Mutating a nanobody against a Solirubrobacter receiver domain

The target is a response regulator receiver domain-containing protein from Solirubrobacter.

Target sequence: MPELPSALVVDDDPVSLMLLSAWATGAGLKPATATDGLQAHRILLSGLKPAVIVTDIEMPKLDGHALIKRVRENVALSTIPVIVVSSQPPEDEHEADHWFGKGDSARVTSVLRAVAAAAG

Starting nanobody, numbered sequentially rather than by an antibody scheme: QVQLVESGGGLVQAGGSLRLSCAASRSISKNYVMGWYRQAPGKQRELVADIFPGDVTSYADSVKGRFTIARDNAKNTAYLQMNSLKPEDTAVYYCNAGDVLSFGEKLWGQGTQVTVSS

Predicted structure:
Amino acid sequence: MPELPSALVVDDDPVSLMLLSAWATGAGLKPATATDGLQAHRILLSGLKPAVIVTDIEMPKLDGHALIKRVRENVALSTIPVIVVSSQPPEDEHEADHWFGKGDSARVTSVLRAVAAAAG
Amino acid sequence: QVQLVESGGGLVQAGGSLRLSCAASRSISKNYVMGWYRQAPGKQRELVADIFPGDVTSYADSVKGRFTIARDNAKNTAYLQMNSLKPEDTAVYYCNAGDVLSFGEKLWGQGTQVTVSS
Repeated sequence: MPELPSALVVDDDPVSLMLLSAWATGAGLKPATATDGLQAHRILLSGLKPAVIVTDIEMPKLDGHALIKRVRENVALSTIPVIVVSSQPPEDEHEADHWFGKGDSARVTSVLRAVAAAAG
Repeated sequence: QVQLVESGGGLVQAGGSLRLSCAASRSISKNYVMGWYRQAPGKQRELVADIFPGDVTSYADSVKGRFTIARDNAKNTAYLQMNSLKPEDTAVYYCNAGDVLSFGEKLWGQGTQVTVSS
């Protein structure tokens, strides 16, 4: 019985979190949710190995840039694809694999479906 | 190992059309993102259009309605159809490609010049 690969979805806005989780589910991923970067980092350290991380940037406690930096610095996590979904435009230097606006469901879903297919 | 080769550039009068091609030297996977960027002298390279898996396309505001990106996976080639060209479209156009799943690995072509005269 195949288990769906996980997506770690991180956003402090509950409406955005629900929408991103629905997109992940629709792409064939099992969402695990976090409301800030610190909670997301704890989930990763607890042994969850998601196929993809989808994160906002502006969040309390640990923002998205800091979360991505910790992911890239940890050898066990450093190759996990990271997608930023943010109302802010891409910054000049960032370590995400993709950066999309909050309304860009088509490109986000395209990436999520590719992740799900590769993990299955 | 994989190389991208752009072609189709040239000199054209304002209002004219050109079609750029970007051919990969080897088969590339359906999970590749392919895109076109341009760089005018003294300016930073800017995204013009890209195409994601499932043929999901995106365009810079300055080219919407005039340019169309497409790809032919059988030929490992992306195309940029450029209509209603303006002098401000003058630039070196670069193709890039990368696996949507690979962190930081992108391939770039050498560029093709497009010059639009008034």

All structures and binding outcomes here are computed predictions, not measurements.

The first candidate puts leucine in place of the binder's Phe52, a CDR2 residue that rests against target Phe100, Arg107 and Val111. Is this positive, negative or null for affinity?

Result: Strongly negative, by prediction. No reliable binding pose emerges, so the starting nanobody remains the current lead. Leucine is hydrophobic too, but probably cannot cover this patch as a flat ring does.

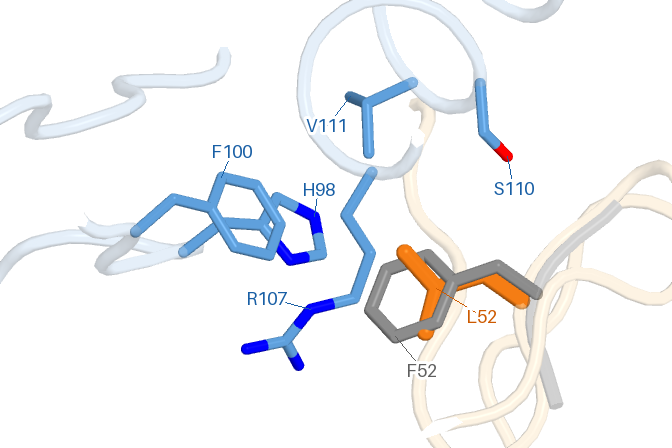
Leucine (orange) in place of binder Phe52 (gray), with target residues including Phe100, Arg107 and Val111 in blue. The close-ups each come from a single predicted structure, whose polar contacts are dashed; only those that persist from model to model count as bonds in the text.

In CDR3, binder Leu101 touches Ala114 and Val115 on a target helix. Is valine in place of Leu101 affinity-enhancing, affinity-reducing or neutral?

Result: Predicted to be neutral, and leucine stays. Valine reaches the same residues, suggesting that either aliphatic side chain suits this nonpolar spot.

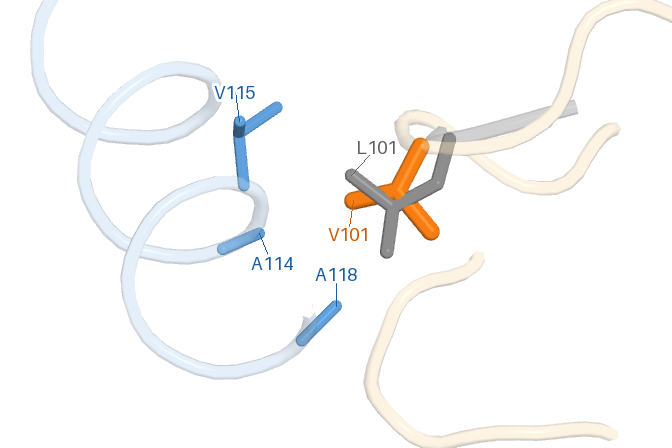
Valine in place of Leu101, with target Ala114, Val115 and Ala118.

Binder Ser58 in CDR2 lies against target Arg107, and binder Leu101 against target Ala114 and Val115. Does tryptophan in place of both Ser58 and Leu101 give a tighter hold?

Result: Seemingly not; the predicted grip loosens greatly. The binder cannot be placed with confidence. Crowding by a large ring is plausible, but either mutation could be responsible.

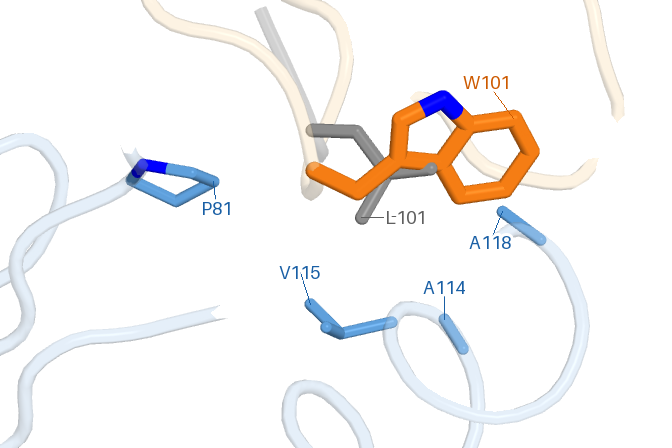
Tryptophan in place of Leu101, with target Pro81, Ala114 and Val115.

Next come glutamate in place of Phe52, which meets target Phe100, Arg107 and Val111, and tryptophan in place of CDR3's Phe103, which touches target Arg72 and makes a backbone hydrogen bond to Asp97. Is the pair positive, negative or null?

Result: Strongly negative for computed affinity, with no dependable pose. Charge on a largely nonpolar patch may be costly, though the tryptophan's effect cannot be separated.

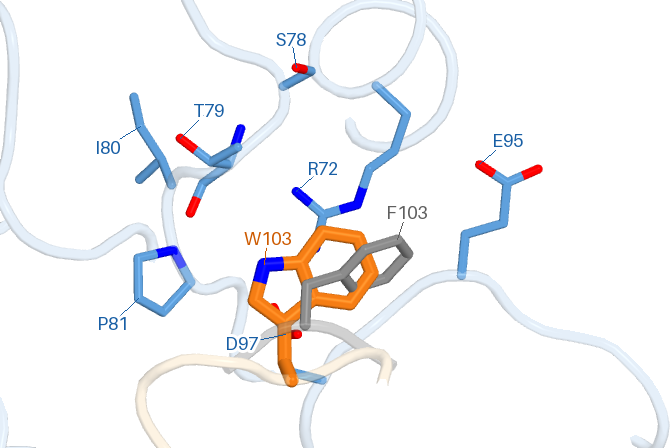
Tryptophan in place of Phe103, laid onto the earlier pose, with target Arg72, Pro81 and Asp97.

Binder Val100 in CDR3 touches target His98 and Val111, with a backbone hydrogen bond to His98; binder Phe103 meets target Arg72 and Asp97. Is leucine in place of Val100, with aspartate in place of Phe103, enhancing, reducing or neutral?

Result: Predicted to be sharply affinity-reducing. The binding geometry becomes uncertain. Leucine might crowd its site, or aspartate might repel target Asp97.

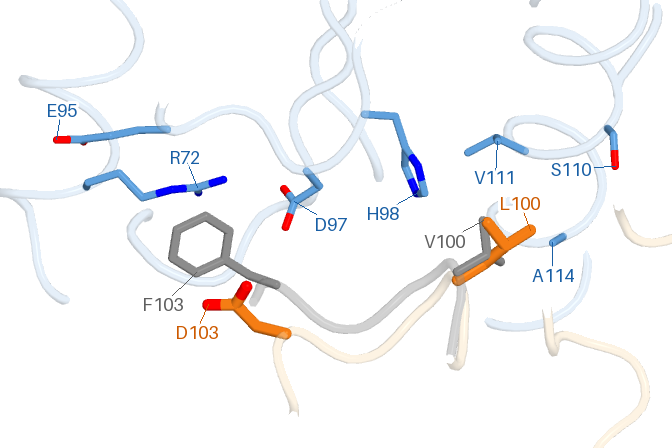
Leucine in place of Val100 and aspartate in place of Phe103, with target Arg72, Asp97, His98 and Val111.

Alanine in place of binder Phe103 removes the ring beside target Arg72 and Asp97. Does this candidate hold on more tightly?

Result: Yes, as modelled, and it becomes the current lead. Ala103 keeps the backbone hydrogen bond to target Asp97 and no longer reaches Arg72. The ring seems dispensable, though the contacts do not explain the gain.

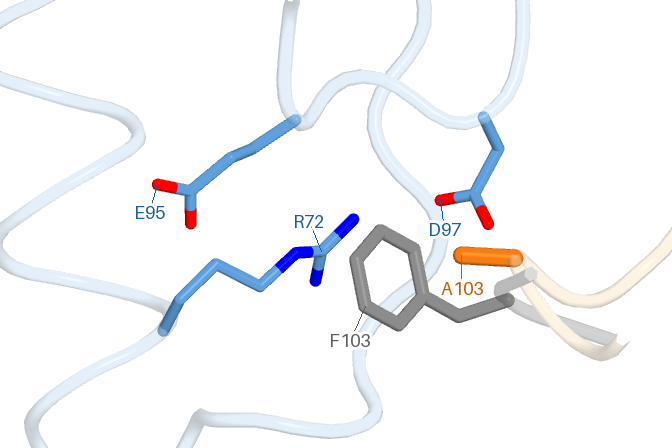
Alanine in place of Phe103, with target Arg72, Glu95 and Asp97.

The neighbouring binder residue, Gly104, has no consistent contact with the target. Is arginine in place of Gly104 positive, negative or null?

Result: Positive for predicted affinity, so Arg104 joins Ala103 in the current lead. It lies against target Arg72 and Asp97, forming a salt bridge and a backbone hydrogen bond with the aspartate. These gains apparently outweigh the nearby positive charge of Arg72.

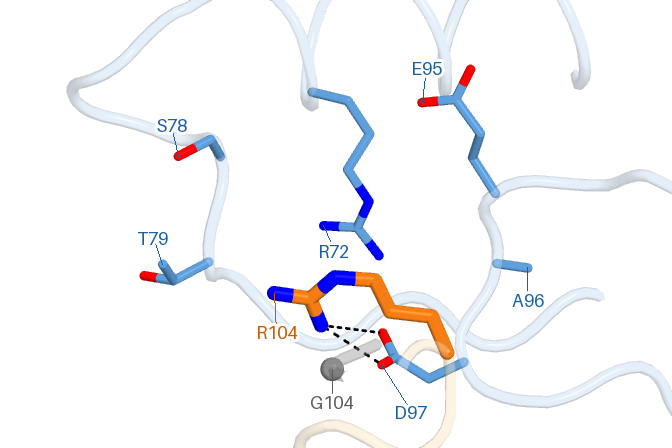
Arginine in place of Gly104, the old binder laid onto the new pose, with target Arg72 and Asp97.

In CDR2, binder Asp50 forms a salt bridge with target Arg107, which binder Ser58 also touches. Is arginine in place of Asp50, with lysine in place of Ser58, enhancing, reducing or neutral?

Result: Greatly affinity-reducing, by prediction, with no trustworthy pose. The pair removes an acidic partner and sets positive charges beside target Arg107, so repulsion is a likely cause, although neither mutation is tested alone.

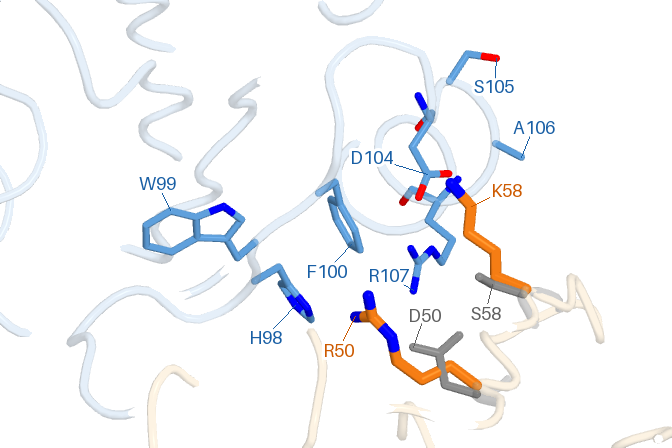
Arginine in place of Asp50 and lysine in place of Ser58, laid onto the earlier pose, with target Phe100, Ala106 and Arg107.

Binder Pro53 in CDR2 makes a backbone hydrogen bond to target Ser110. Does serine in place of Pro53 tighten the hold?

Result: Seemingly not; the computed grip loosens. Serine keeps that bond, so the contacts leave the loss unexplained. Proline's rigid ring may help hold the loop in shape.

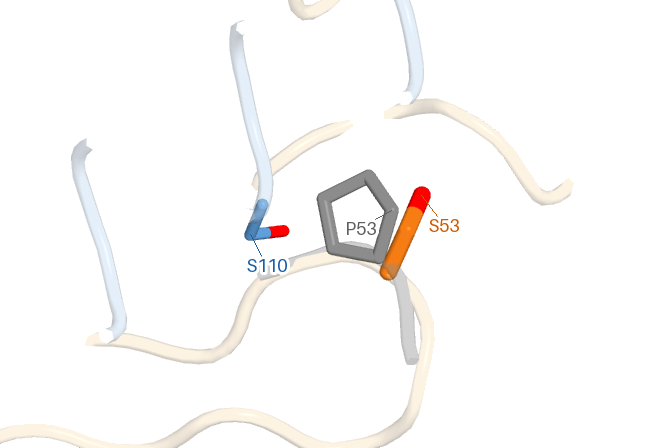
Serine in place of Pro53, with target Ser110.

In the current lead, binder Phe52 nestles among target His98, Phe100, Arg107 and Val111. Is aspartate in place of Phe52 positive, negative or null?

Result: Strongly negative for expected affinity. No convincing complex emerges. Even with target Arg107 nearby, a short acid probably cannot repay the lost packing and the cost of shedding water.

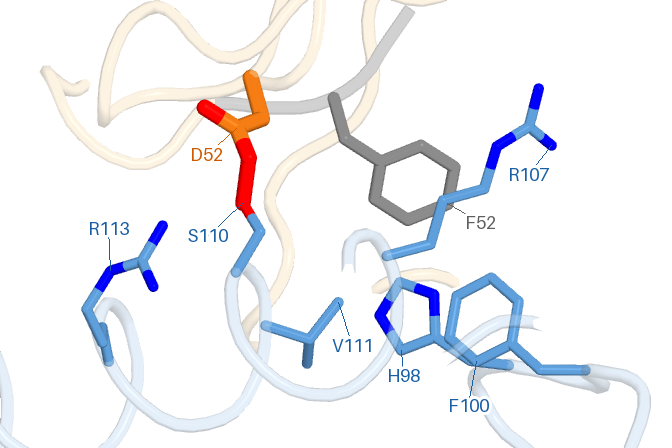
Aspartate in place of Phe52, with target His98, Phe100, Arg107 and Val111.

Binder Ala103 and Arg104 both make backbone hydrogen bonds to target Asp97, and Arg104 adds its salt bridge and contact with target Arg72. Is asparagine in place of Ala103, with tyrosine in place of Arg104, enhancing, reducing or neutral?

Result: Affinity-reducing, as computed. Asparagine adds a hydrogen bond to the backbone of target Asp97 and touches His98, while binder Leu101 gains target Pro81. Tyrosine preserves arginine's packing and backbone bond but cannot form the salt bridge, a loss that may outweigh those additions.

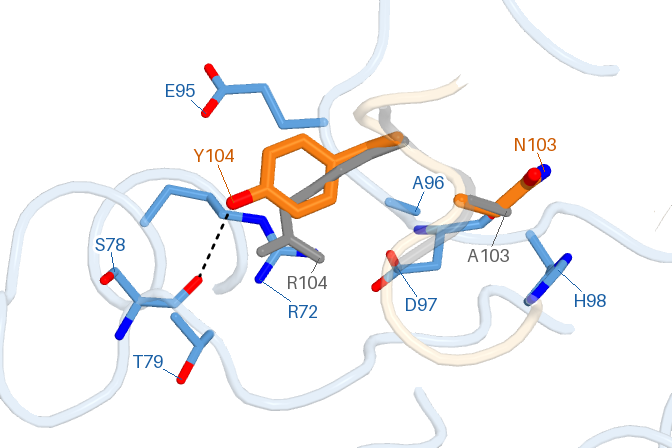
Asparagine in place of Ala103 and tyrosine in place of Arg104, with target Arg72, Asp97 and His98.

Another candidate has tryptophan in place of Phe52, which contacts target His98, Phe100, Arg107 and Val111, and phenylalanine in place of Ala103, which bonds to target Asp97. Does it hold on more tightly?

Result: Seemingly not; the modelled grip is far looser. Tryptophan keeps the same neighbours and phenylalanine adds target His98, but binder Val56 loses target Arg107, and binder Leu101 loses target Ala114. The larger ring at 52 may shift the fit, though either mutation could contribute.

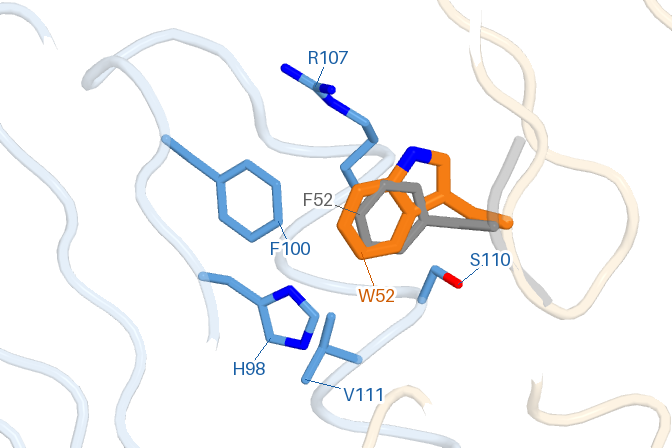
Tryptophan in place of Phe52, with target His98, Phe100, Arg107 and Val111.

Binder Val56 in CDR2 sits against Ala106 and Arg107 on the target helix. Is serine in place of Val56 positive, negative or null?

Result: Strongly negative for predicted affinity. Serine only grazes target Ala106, Arg107 and Ser110. It is probably too small and polar to replace valine's close packing.

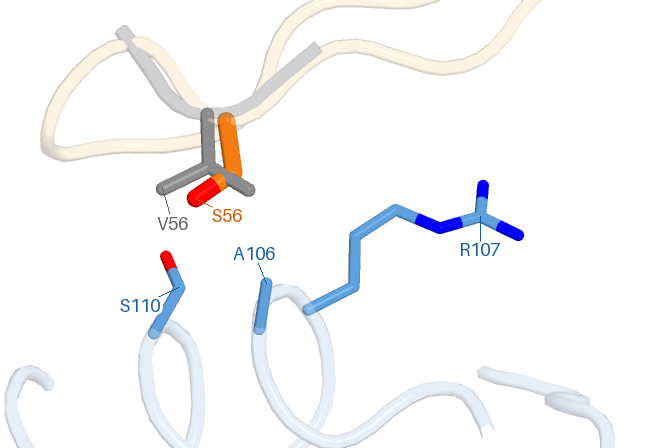
Serine in place of Val56, with target Ala106, Arg107 and Ser110.

Tyrosine in place of Val56 brings a larger side chain to the same site beside target Ala106 and Arg107. Is it enhancing, reducing or neutral?

Result: Predicted to be greatly affinity-reducing. Tyrosine touches target Ala106 and Ser110 and hydrogen-bonds to Arg113, but loses Arg107. Taken with serine, this suggests that a compact nonpolar fit matters more here than an added hydrogen bond.

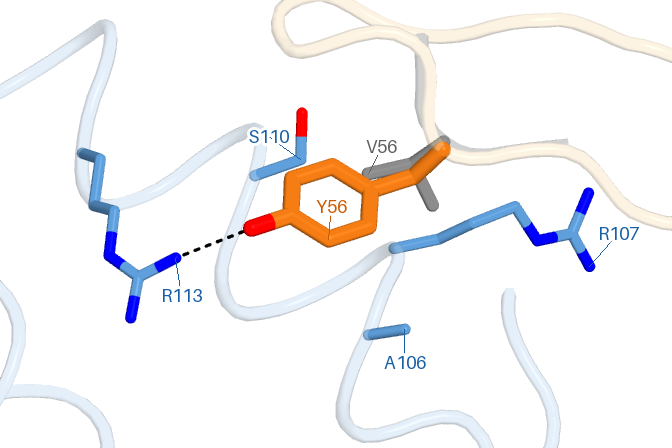
Tyrosine in place of Val56, with target Ala106, Arg107, Ser110 and Arg113.

Threonine in place of Phe52 exchanges the ring among target His98, Phe100, Arg107 and Val111 for a small polar group. Does the hold tighten?

Result: Seemingly not; the predicted grip loosens sharply. Threonine hydrogen-bonds to target Ser110 and keeps the old partners except His98. Elsewhere, binder Val33 and Val100 gain packing with target His98, and binder Pro53 replaces Leu101 against target Ala114. Binder Val100 and Ala103 lose their backbone hydrogen bonds, suggesting that Phe52 also helps position CDR3.

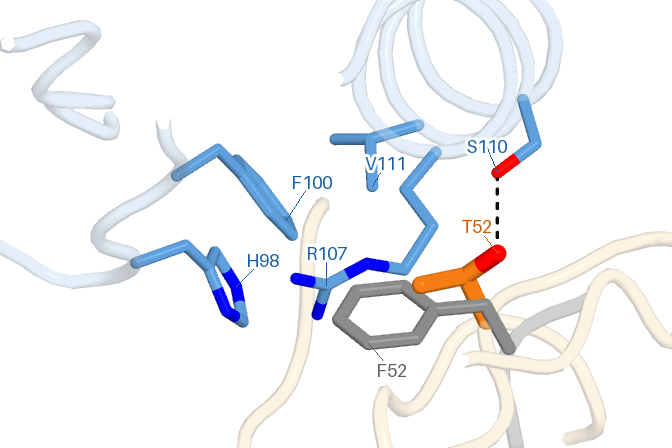
Threonine in place of Phe52, with target His98, Phe100, Arg107, Ser110 and Val111.

Binder Arg104 lies against target Arg72 and pairs with target Asp97. Is serine in place of Arg104 positive, negative or null?

Result: Negative for computed affinity. Serine scarcely reaches target Asp97, losing both salt bridge and backbone bond. Binder Ala103 also loses its packing there, although binder Val100 gains some with target His98. Arginine's length and charge probably both matter.

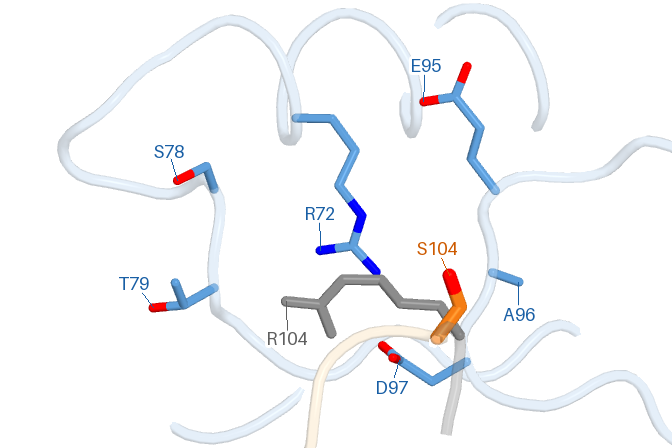
Serine in place of Arg104, with target Arg72 and Asp97.

Binder Asn31 in CDR1 has no lasting target contact, while binder Ala103 touches and bonds to target Asp97. Is tyrosine in place of both Asn31 and Ala103 enhancing, reducing or neutral?

Result: Affinity-enhancing, by prediction, and both mutations enter the current lead. Tyr31 reaches target Ala114 and Ala117; Tyr103 keeps the backbone bond and lies against target Asp97 and His98. Binder Leu101 trades target Ala114 for Pro81. Broader packing may explain the gain, but neither tyrosine can be credited alone.

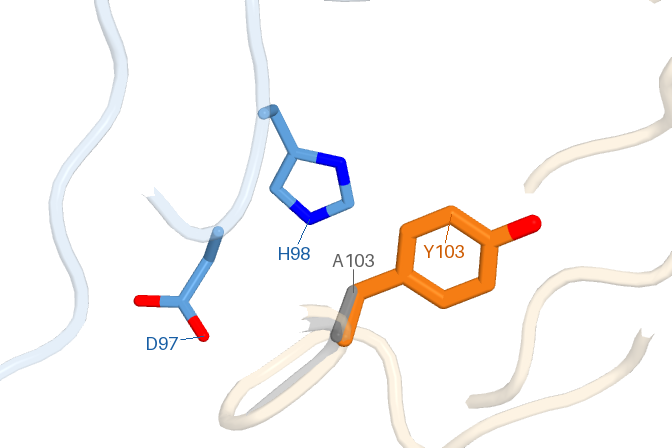
Tyrosine in place of Ala103, with target Asp97 and His98.

The best design overall has tyrosine in place of Asn31, tyrosine in place of Phe103 and arginine in place of Gly104. Its modelled interface is confident, and it is predicted to bind far better than the starting nanobody.

Final sequence: QVQLVESGGGLVQAGGSLRLSCAASRSISKYYVMGWYRQAPGKQRELVADIFPGDVTSYADSVKGRFTIARDNAKNTAYLQMNSLKPEDTAVYYCNAGDVLSYREKLWGQGTQVTVSS

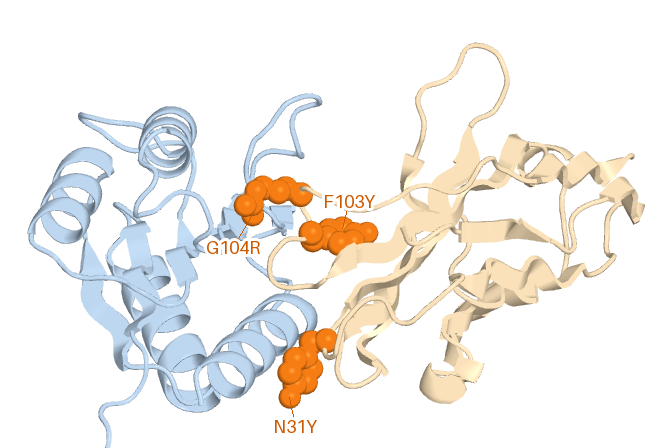
The final complex, with the target pale blue, the binder pale orange and side chains that differ from the start as orange spheres.

Against this target, the predictions favor preserving the binder's CDR2: phenylalanine at 52 against target His98, Phe100, Arg107 and Val111, proline at 53, and compact, nonpolar valine at 56. An acid at binder 50 and a small polar residue at 58 appear to suit target Arg107.

In CDR3, they favor backbone hydrogen bonds from binder 100, 103 and 104 to target His98 and Asp97, with arginine at 104 supplying a salt bridge. Binder 101 accepts leucine or valine. Binder 103 does well with alanine, or with tyrosine when accompanied by Tyr31, which covers the target helix at Ala114 and Ala117.

They disfavor replacing binder Phe52, putting serine or tyrosine at 56, giving up Arg104, or facing target Arg107 with positive charges. Tryptophans at binder 58 and 101 together, and leucine at 100 with aspartate at 103, also fare poorly. A new hydrogen bond is not expected to make up for losing the central packing or a salt bridge.